The target is 8-oxo-dGTP diphosphatase from an Akkermansiaceae bacterium.

Target sequence: MLEVVCAVISDARGRILACRRGEGRHLGGLWEFPGGKVDAGESHSDALRRELQEELGIIVSVGNRLSAQVEWADGDVSIRLSAFHCKIIHGRAMALEHSEILWCDLSGLAALDWAEADLPILAEISGGFSGDPS

Starting minibinder sequence: QEELSAEELLELMSEEEFDQWFEELYEITAEAYLEDEDAEEEEEQEYFEEYRKKNMPREYEILLAYYEKIQ

Computed backbone of the complex, before any changes:
Amino acid sequence: MLEVVCAVISDARGRILACRRGEGRHLGGLWEFPGGKVDAGESHSDALRRELQEELGIIVSVGNRLSAQVEWADGDVSIRLSAFHCKIIHGRAMALEHSEILWCDLSGLAALDWAEADLPILAEISGGFSGDPS
Amino acid sequence: QEELSAEELLELMSEEEFDQWFEELYEITAEAYLEDEDAEEEEEQEYFEEYRKKNMPREYEILLAYYEKIQ
């Protein structure tokens, strides 16, 4: 199992950071939550901290894991994507490896073209704001 | 009663405890930011640093110790 982690980074106004993959990459031009592969001997939290510093130039706190978890096969390898709520401890997010980044409210997130693997994460984020009528 | 240094307080926290501690600190500062009319056009991370340094200096020292630890 290859473990992959990503971050749902929110700001004080409740906006969430979306990142656009570069056109030359696999699934280029699609939007994703930032993150990457977990290295051997590395925790999920450490992988997120490392990846977010590399991709965005920020230091984050790693909060709760989202319930959404996506698994798929790539050849003989099984891949699992796990998402975590994050807050910025220090720095201003910059598109160091992505073609574009945006702070979005929910309607803005819904308007973007997302990579397929990220859709269950987006759905959980959107469903978490719909109140139970009870 | 003896005060623990920022480094000593940090060493007493697991990674999970630090993240939870920071989430609470974040919520306090974010609330102040959102209520401050003069901060409307200000970048939030700059506001947070000034607010913590002025109003929460013990917590700010712990953050500085954390930055040194992770380098």

All structures and outcomes here are computed predictions, and none has been checked by experiment.

Is the E27→Q/A30→Q mutant predicted to gain or lose affinity? In the starting binder, the first template, both positions lie in helix 2, where A30 rests against target A12 and E27 has no lasting contact.

Likely neither; predicted affinity holds and the template stays. Q30 keeps the packing and adds a hydrogen bond to the backbone of target A12, with no evident benefit.

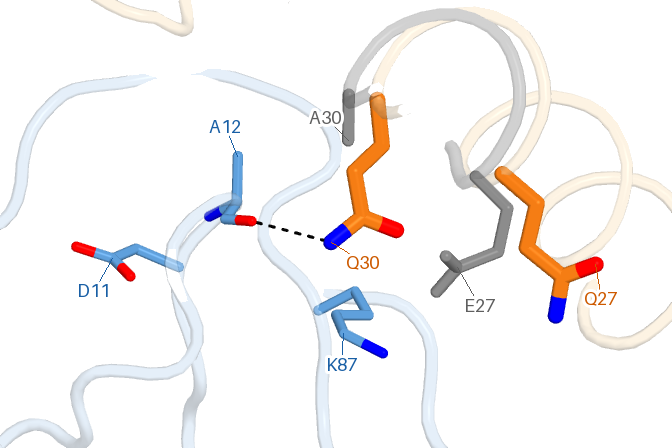
E27→Q/A30→Q near target D11, A12 and K87, with old side chains gray, new ones orange and target residues blue. The close-ups each come from a single predicted structure, whose polar contacts are dashed; a bond that most other predictions lack is treated as absent in the text.

Is D19→S/Y26→K predicted to bind better or worse than the template? In helix 2, D19 forms a salt bridge with target R49, touches S61 and V62, and hydrogen-bonds to the V62 backbone. Y26 lies against target A12 and K87, hydrogen-bonding to the A12 backbone.

Far worse; predicted binding drops sharply. The mutant cannot be placed reliably on the target, so its contacts are unknown. Losing the carboxylate, the aromatic ring or both could be responsible.

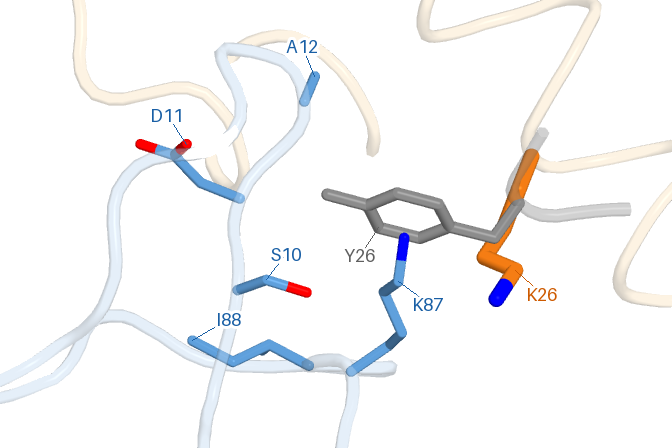
Y26→K with target S10, D11, A12, K87 and I88.

Could F18→Y/E44→Q boost modelled binding? F18 in helix 2 touches target I89. E44 in helix 3 sits against the similarly charged target D11 and hydrogen-bonds to the A12 backbone.

No, it greatly reduces predicted binding. Y18 has no stable contact, and binder Y67 also loses target I89, although binder R52 and L63 now reach it. Q44 keeps the backbone bond and touches target D11 and A12. The added hydroxyl at position 18 may disturb the hydrophobic packing, but neither mutation is isolated.

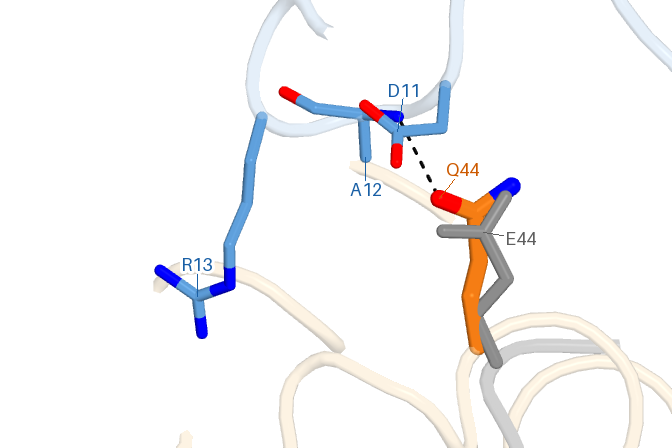
E44→Q with target D11, A12 and R13.

Would F22→M/Y26→K be expected to gain or lose affinity? F22, in helix 2, covers target S61, I88 and I89, while Y26, a turn along, meets target A12 and K87.

It is predicted to lose a great deal, and no dependable bound structure emerges. Both mutants carrying K26 fare this way, which suggests that the tyrosine matters, though removing the F22 ring could also contribute.

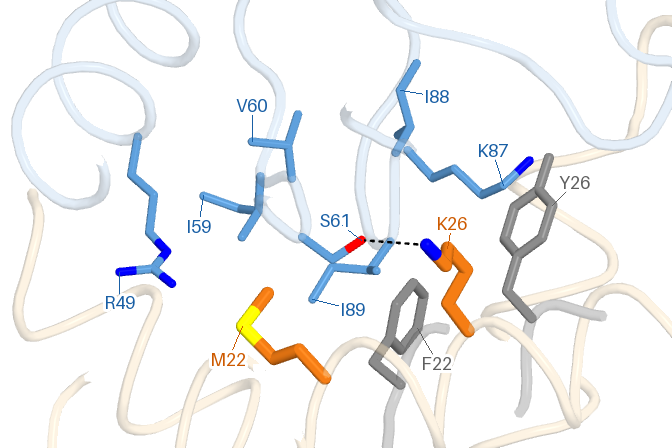
F22→M/Y26→K with target residues including S61, K87, I88 and I89.

Is E15→Q/D19→F predicted to be a better or worse binder than the template? Both helix 2 acids form salt bridges with target R49. E15 also lies near the acidic target D46, and D19 contacts target S61 and V62.

Worse; modelled binding drops. Q15 only grazes target D46 and R49. F19 lies against target R49, S61 and I89, while binder F18 loses I89. The new ring apparently cannot make up for two salt bridges and a backbone hydrogen bond.

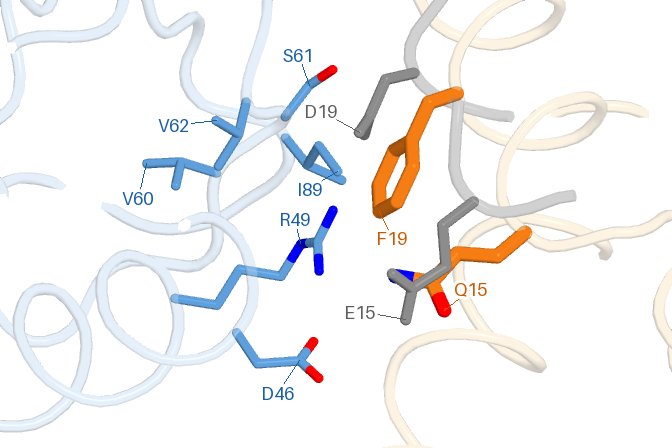
E15→Q/D19→F with target D46, R49, S61, V62 and I89.

Could S14→T/E15→Q strengthen computed binding? S14, in the loop before helix 2, has no regular partner, and E15 pairs with target R49 close to D46.

Yes, predicted binding improves, and this mutant becomes the template. T14 makes no lasting contact, Q15 rests on target R49, and binder E46 gains a salt bridge with target R92. Relief of repulsion from target D46 is plausible, though T14 may contribute. The earlier loss with Q15 now points toward D19→F.

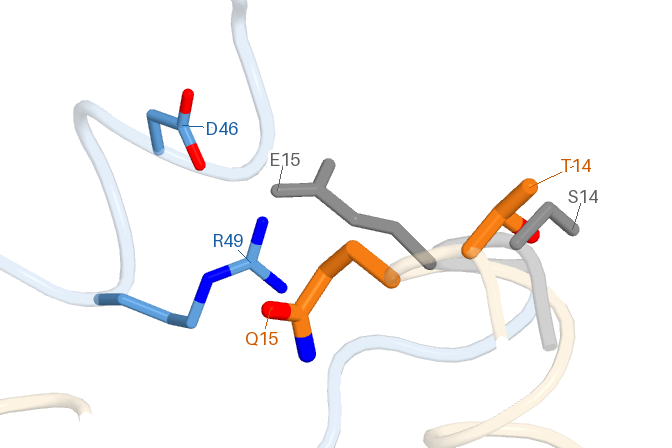
S14→T/E15→Q with target D46 and R49.

Is E23→L/Y67→I expected to gain or lose affinity? E23 in helix 2 hydrogen-bonds to target S61, and Y67 in helix 4 leans on target I89 and H90.

It is predicted to gain, and both mutations join the template. L23 merely brushes target K87, while I67 fits against target I59 and H90. Binder Y66 takes up target I89, and binder D19 now hydrogen-bonds to target S61. The branched aliphatic side chain may suit the I59 patch, but the credit belongs to the pair.

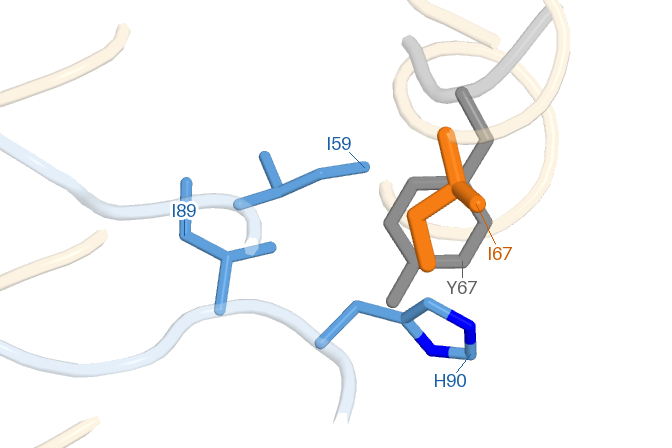
Y67→I with target I59, I89 and H90.

Is L9→Q/E44→Q expected to bind better or worse than this new template? L9 in helix 1 has no consistent contact, and E44 touches target D11 and bonds to the A12 backbone.

Neither; predicted binding is about the same. Q9 stays uninvolved, while Q44 keeps the backbone bond and adds one to target D11. Removing the like charge brings no clear reward. Tolerance of Q44 here makes F18→Y the likelier cause of the earlier loss.

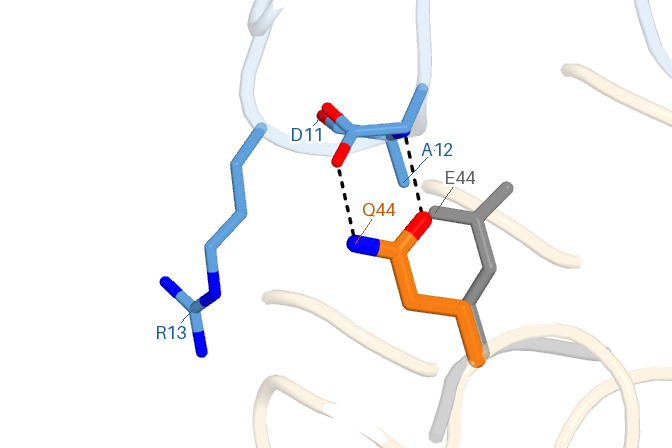
E44→Q beside target D11, A12 and R13.

Might E41→P/L63→I boost predicted binding? E41 is a loop residue without a steady partner, and L63 in helix 4 just reaches target I89.

No, binding is expected to stay level. P41 skims target R13 and R15, and I63 remains marginal. Binder E42 gains a salt bridge with target R15 as binder E43 loses packing against target R92, so peripheral changes may cancel out.

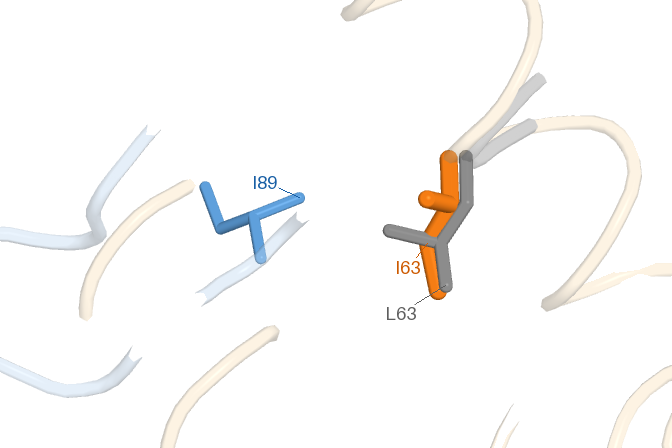
L63→I with target I89.

Would E40→D/E44→Q raise or lower predicted affinity? Loop residue E40 lightly touches target R13, and E44 meets target D11 and A12.

Likely neither; computed affinity holds. D40 has no lasting contact, and Q44 again hydrogen-bonds to target D11 and the A12 backbone. Binder Y33 and L34 give up packing while binder E37, A39 and E41 find contacts, apparently an even exchange.

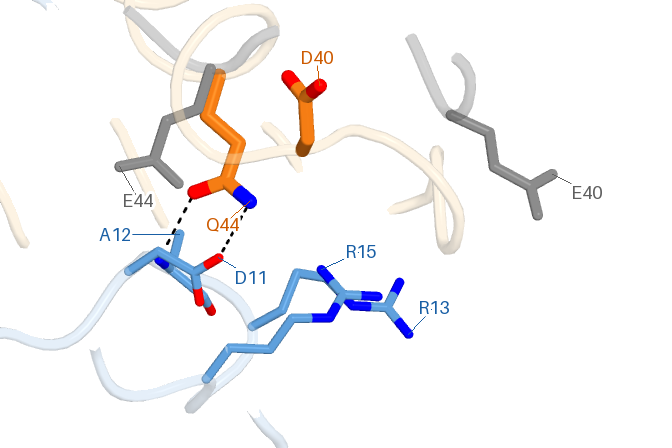
E40→D/E44→Q with target D11, A12, R13 and R15.

Is E43→K/I70→N predicted to bind better or worse than the template? Loop residue E43 forms a salt bridge with target R92, and I70 in helix 4 touches target I59.

Neither; the prediction is about the same. K43 loses the bridge, and N70 only grazes target Q53 and I59. Both original contacts therefore seem dispensable, even with the loop charge reversed.

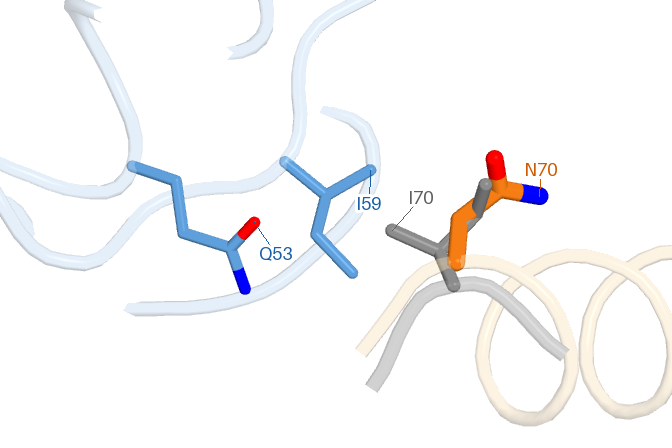
I70→N with target Q53 and I59.

Could L23→F/E44→W tighten predicted binding? L23 scarcely reaches target K87, while E44 lies against target D11 and bonds to the A12 backbone.

No, modelled binding stays level. F23 spreads over target S61, V62, G63, H85, C86 and K87. W44 covers target D11 and A12 without the hydrogen bond, and binder L34 and Q45 each lose some packing. Either the changes offset one another or the added surface is worth little.

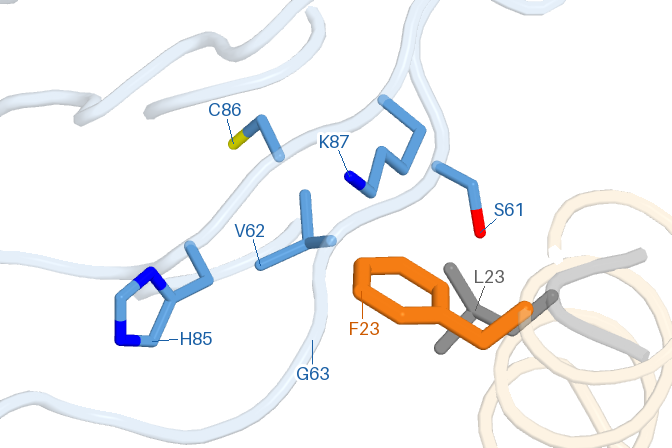
L23→F with target S61, V62, G63, H85, C86 and K87.

Is E3→G/E43→G expected to gain or lose affinity? E3, near the binder's N terminus, has no stable contact, and E43 pairs with target R92.

Probably neither; predicted affinity holds. Neither glycine engages the target, a further sign that this salt bridge adds little, perhaps because water competes well for charges on a loop.

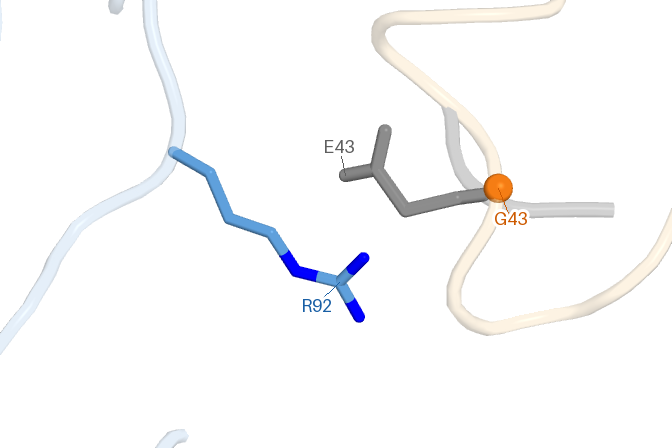
E43→G with target R92.

Would F22→M/E43→D be expected to bind better or worse than the template? F22 spans target S61, I88 and I89, and E43 is bridged to target R92.

Much worse; predicted binding falls steeply. D43 preserves the bridge, but M22 reaches only target S61 and I89. Binder D19 also loses a hydrogen bond to target S61, and binder Y66 leaves target I89. Since position 43 tolerates harsher changes, F22→M is the probable cause: a flexible chain may not fill the site or support its neighbours as the flat ring does.

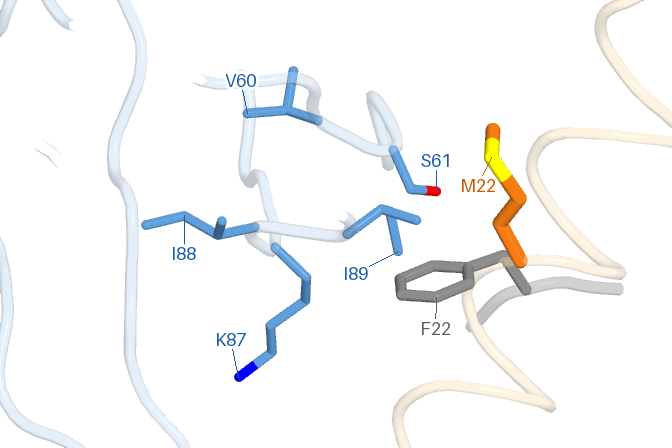
F22→M with target V60, S61, K87, I88 and I89.

Could E43→Q/E44→D boost modelled binding? E43 pairs with target R92, and E44 contacts target D11 and the A12 backbone.

No, it reduces predicted binding. Q43 loses its partner. D44, still near target D11, gives up the backbone bond and forms salt bridges with target R13 and R15. Given the tolerance at position 43, the shorter acid is the suspect, perhaps because it draws this region into a poorer arrangement.

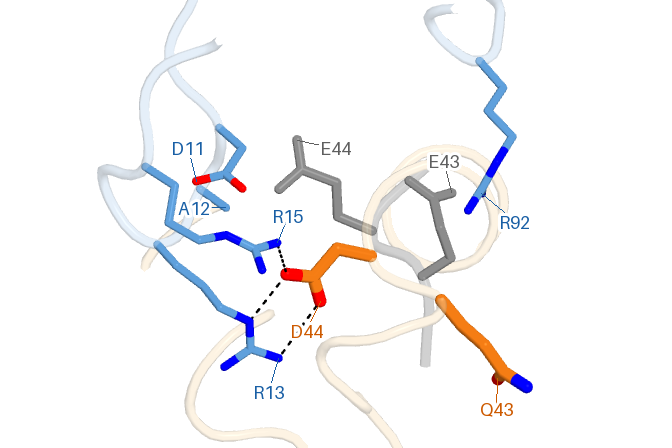
E43→Q/E44→D with target D11, A12, R13, R15 and R92.

Is E44→D/I67→V expected to gain or lose affinity? E44 bonds to the backbone of target A12 beside D11, and I67 sits on target I59 and H90.

It is predicted to lose heavily. D44 again turns to target R13 and R15, and binder Y33 again loses its hold on R13. V67 keeps the partners of I67, though it may fit them less snugly. The recurrence implicates D44, but the contacts do not explain why this loss is larger.

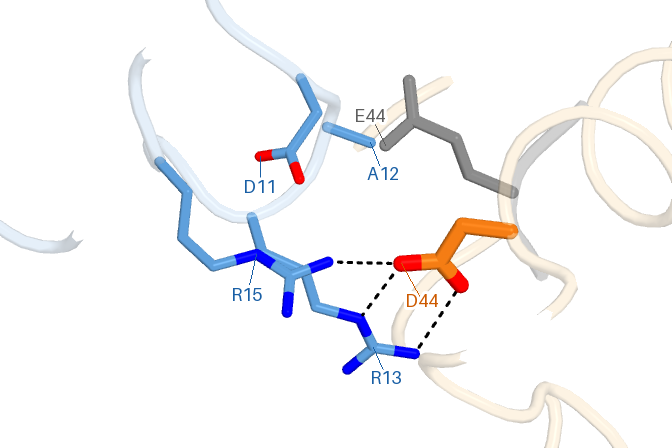
E44→D with target D11, A12, R13 and R15.

Is E44→A/I70→A predicted to bind better or worse than the template? E44 meets target D11 and the A12 backbone, and I70 rests on target I59.

Neither; computed binding is about the same. A44 makes no lasting contact, A70 still reaches target I59, and binder I67 adds target I89. Losing the backbone bond thus seems insufficient to explain the D44 mutants. Aspartate may do harm of its own, through its new pairings or its weak helix propensity.

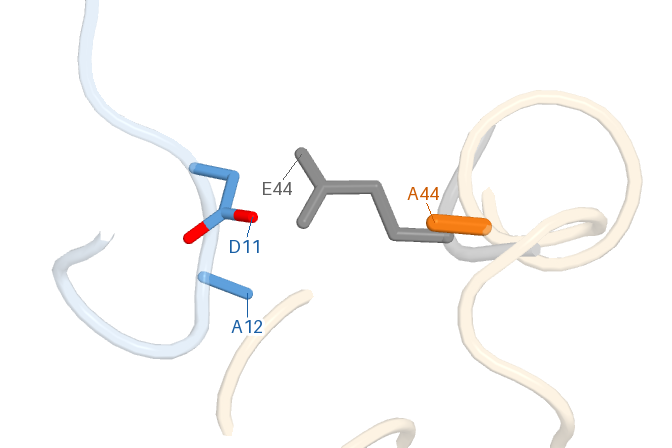
E44→A with target D11 and A12.

Could L23→F/R52→N improve computed binding? L23 makes only glancing contact with target K87, as does helix 3 residue R52 with target I89.

No, predicted binding stays level. F23 lies across target S61, V62, G63, C86 and K87, while N52 has no steady partner. The ring again enlarges the interface without a gain, suggesting that this extra surface offers little.

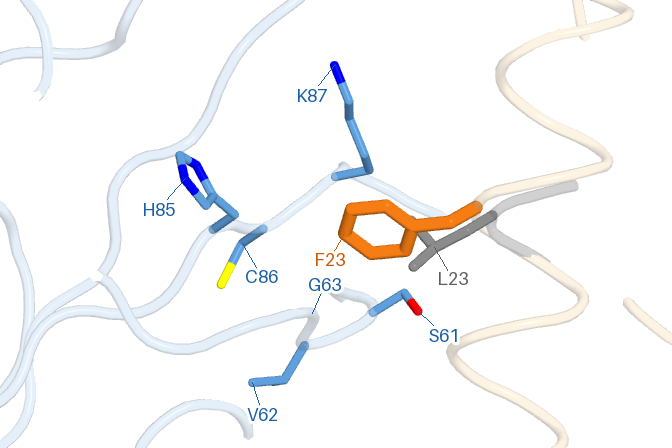
L23→F beside target S61, V62, G63, H85, C86 and K87.

The best design overall carries S14→T/E15→Q/E23→L/Y67→I and is predicted to bind better than the starting binder.

Final sequence: QEELSAEELLELMTQEEFDQWFLELYEITAEAYLEDEDAEEEEEQEYFEEYRKKNMPREYEILLAYIEKIQ

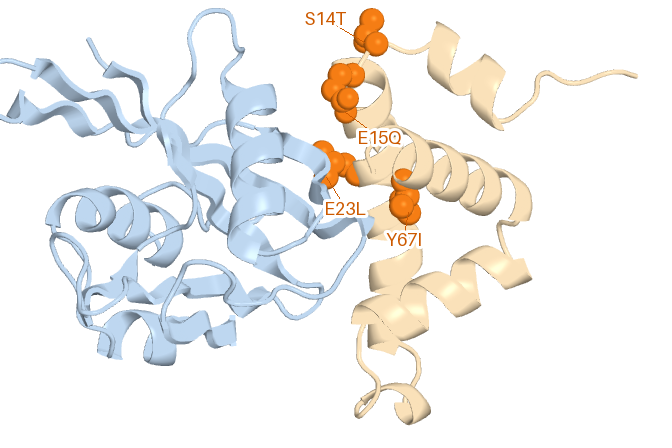
The final complex, with the target pale blue, the binder pale orange and side chains that differ from the start as orange spheres.

The predictions favor a binder anchored by helix 2. They point to an aromatic ring at position 22 over target S61, I88 and I89, an aspartate at 19 to pair with target R49 and hydrogen-bond to S61, and a tyrosine at 26 to reach target K87 and the A12 backbone. Each preference is inferred from paired mutations. Around this core, they favor neutral Q15 near target D46 and R49, together with T14, and aliphatic I67 against target I59 and H90, together with L23.

The edges are more forgiving. Binder position 43 can do without its salt bridge, 70 accepts alanine or asparagine, and 44 accepts glutamate, glutamine, tryptophan or alanine. Extra contacts, such as those of binder Q30 or F23, need not raise predicted affinity. The mutations to avoid are those that accompany predicted losses and are never seen to be tolerated, above all F22→M, Y26→K, E44→D and replacement of D19, with F18→Y also suspect and I67→V uncertain.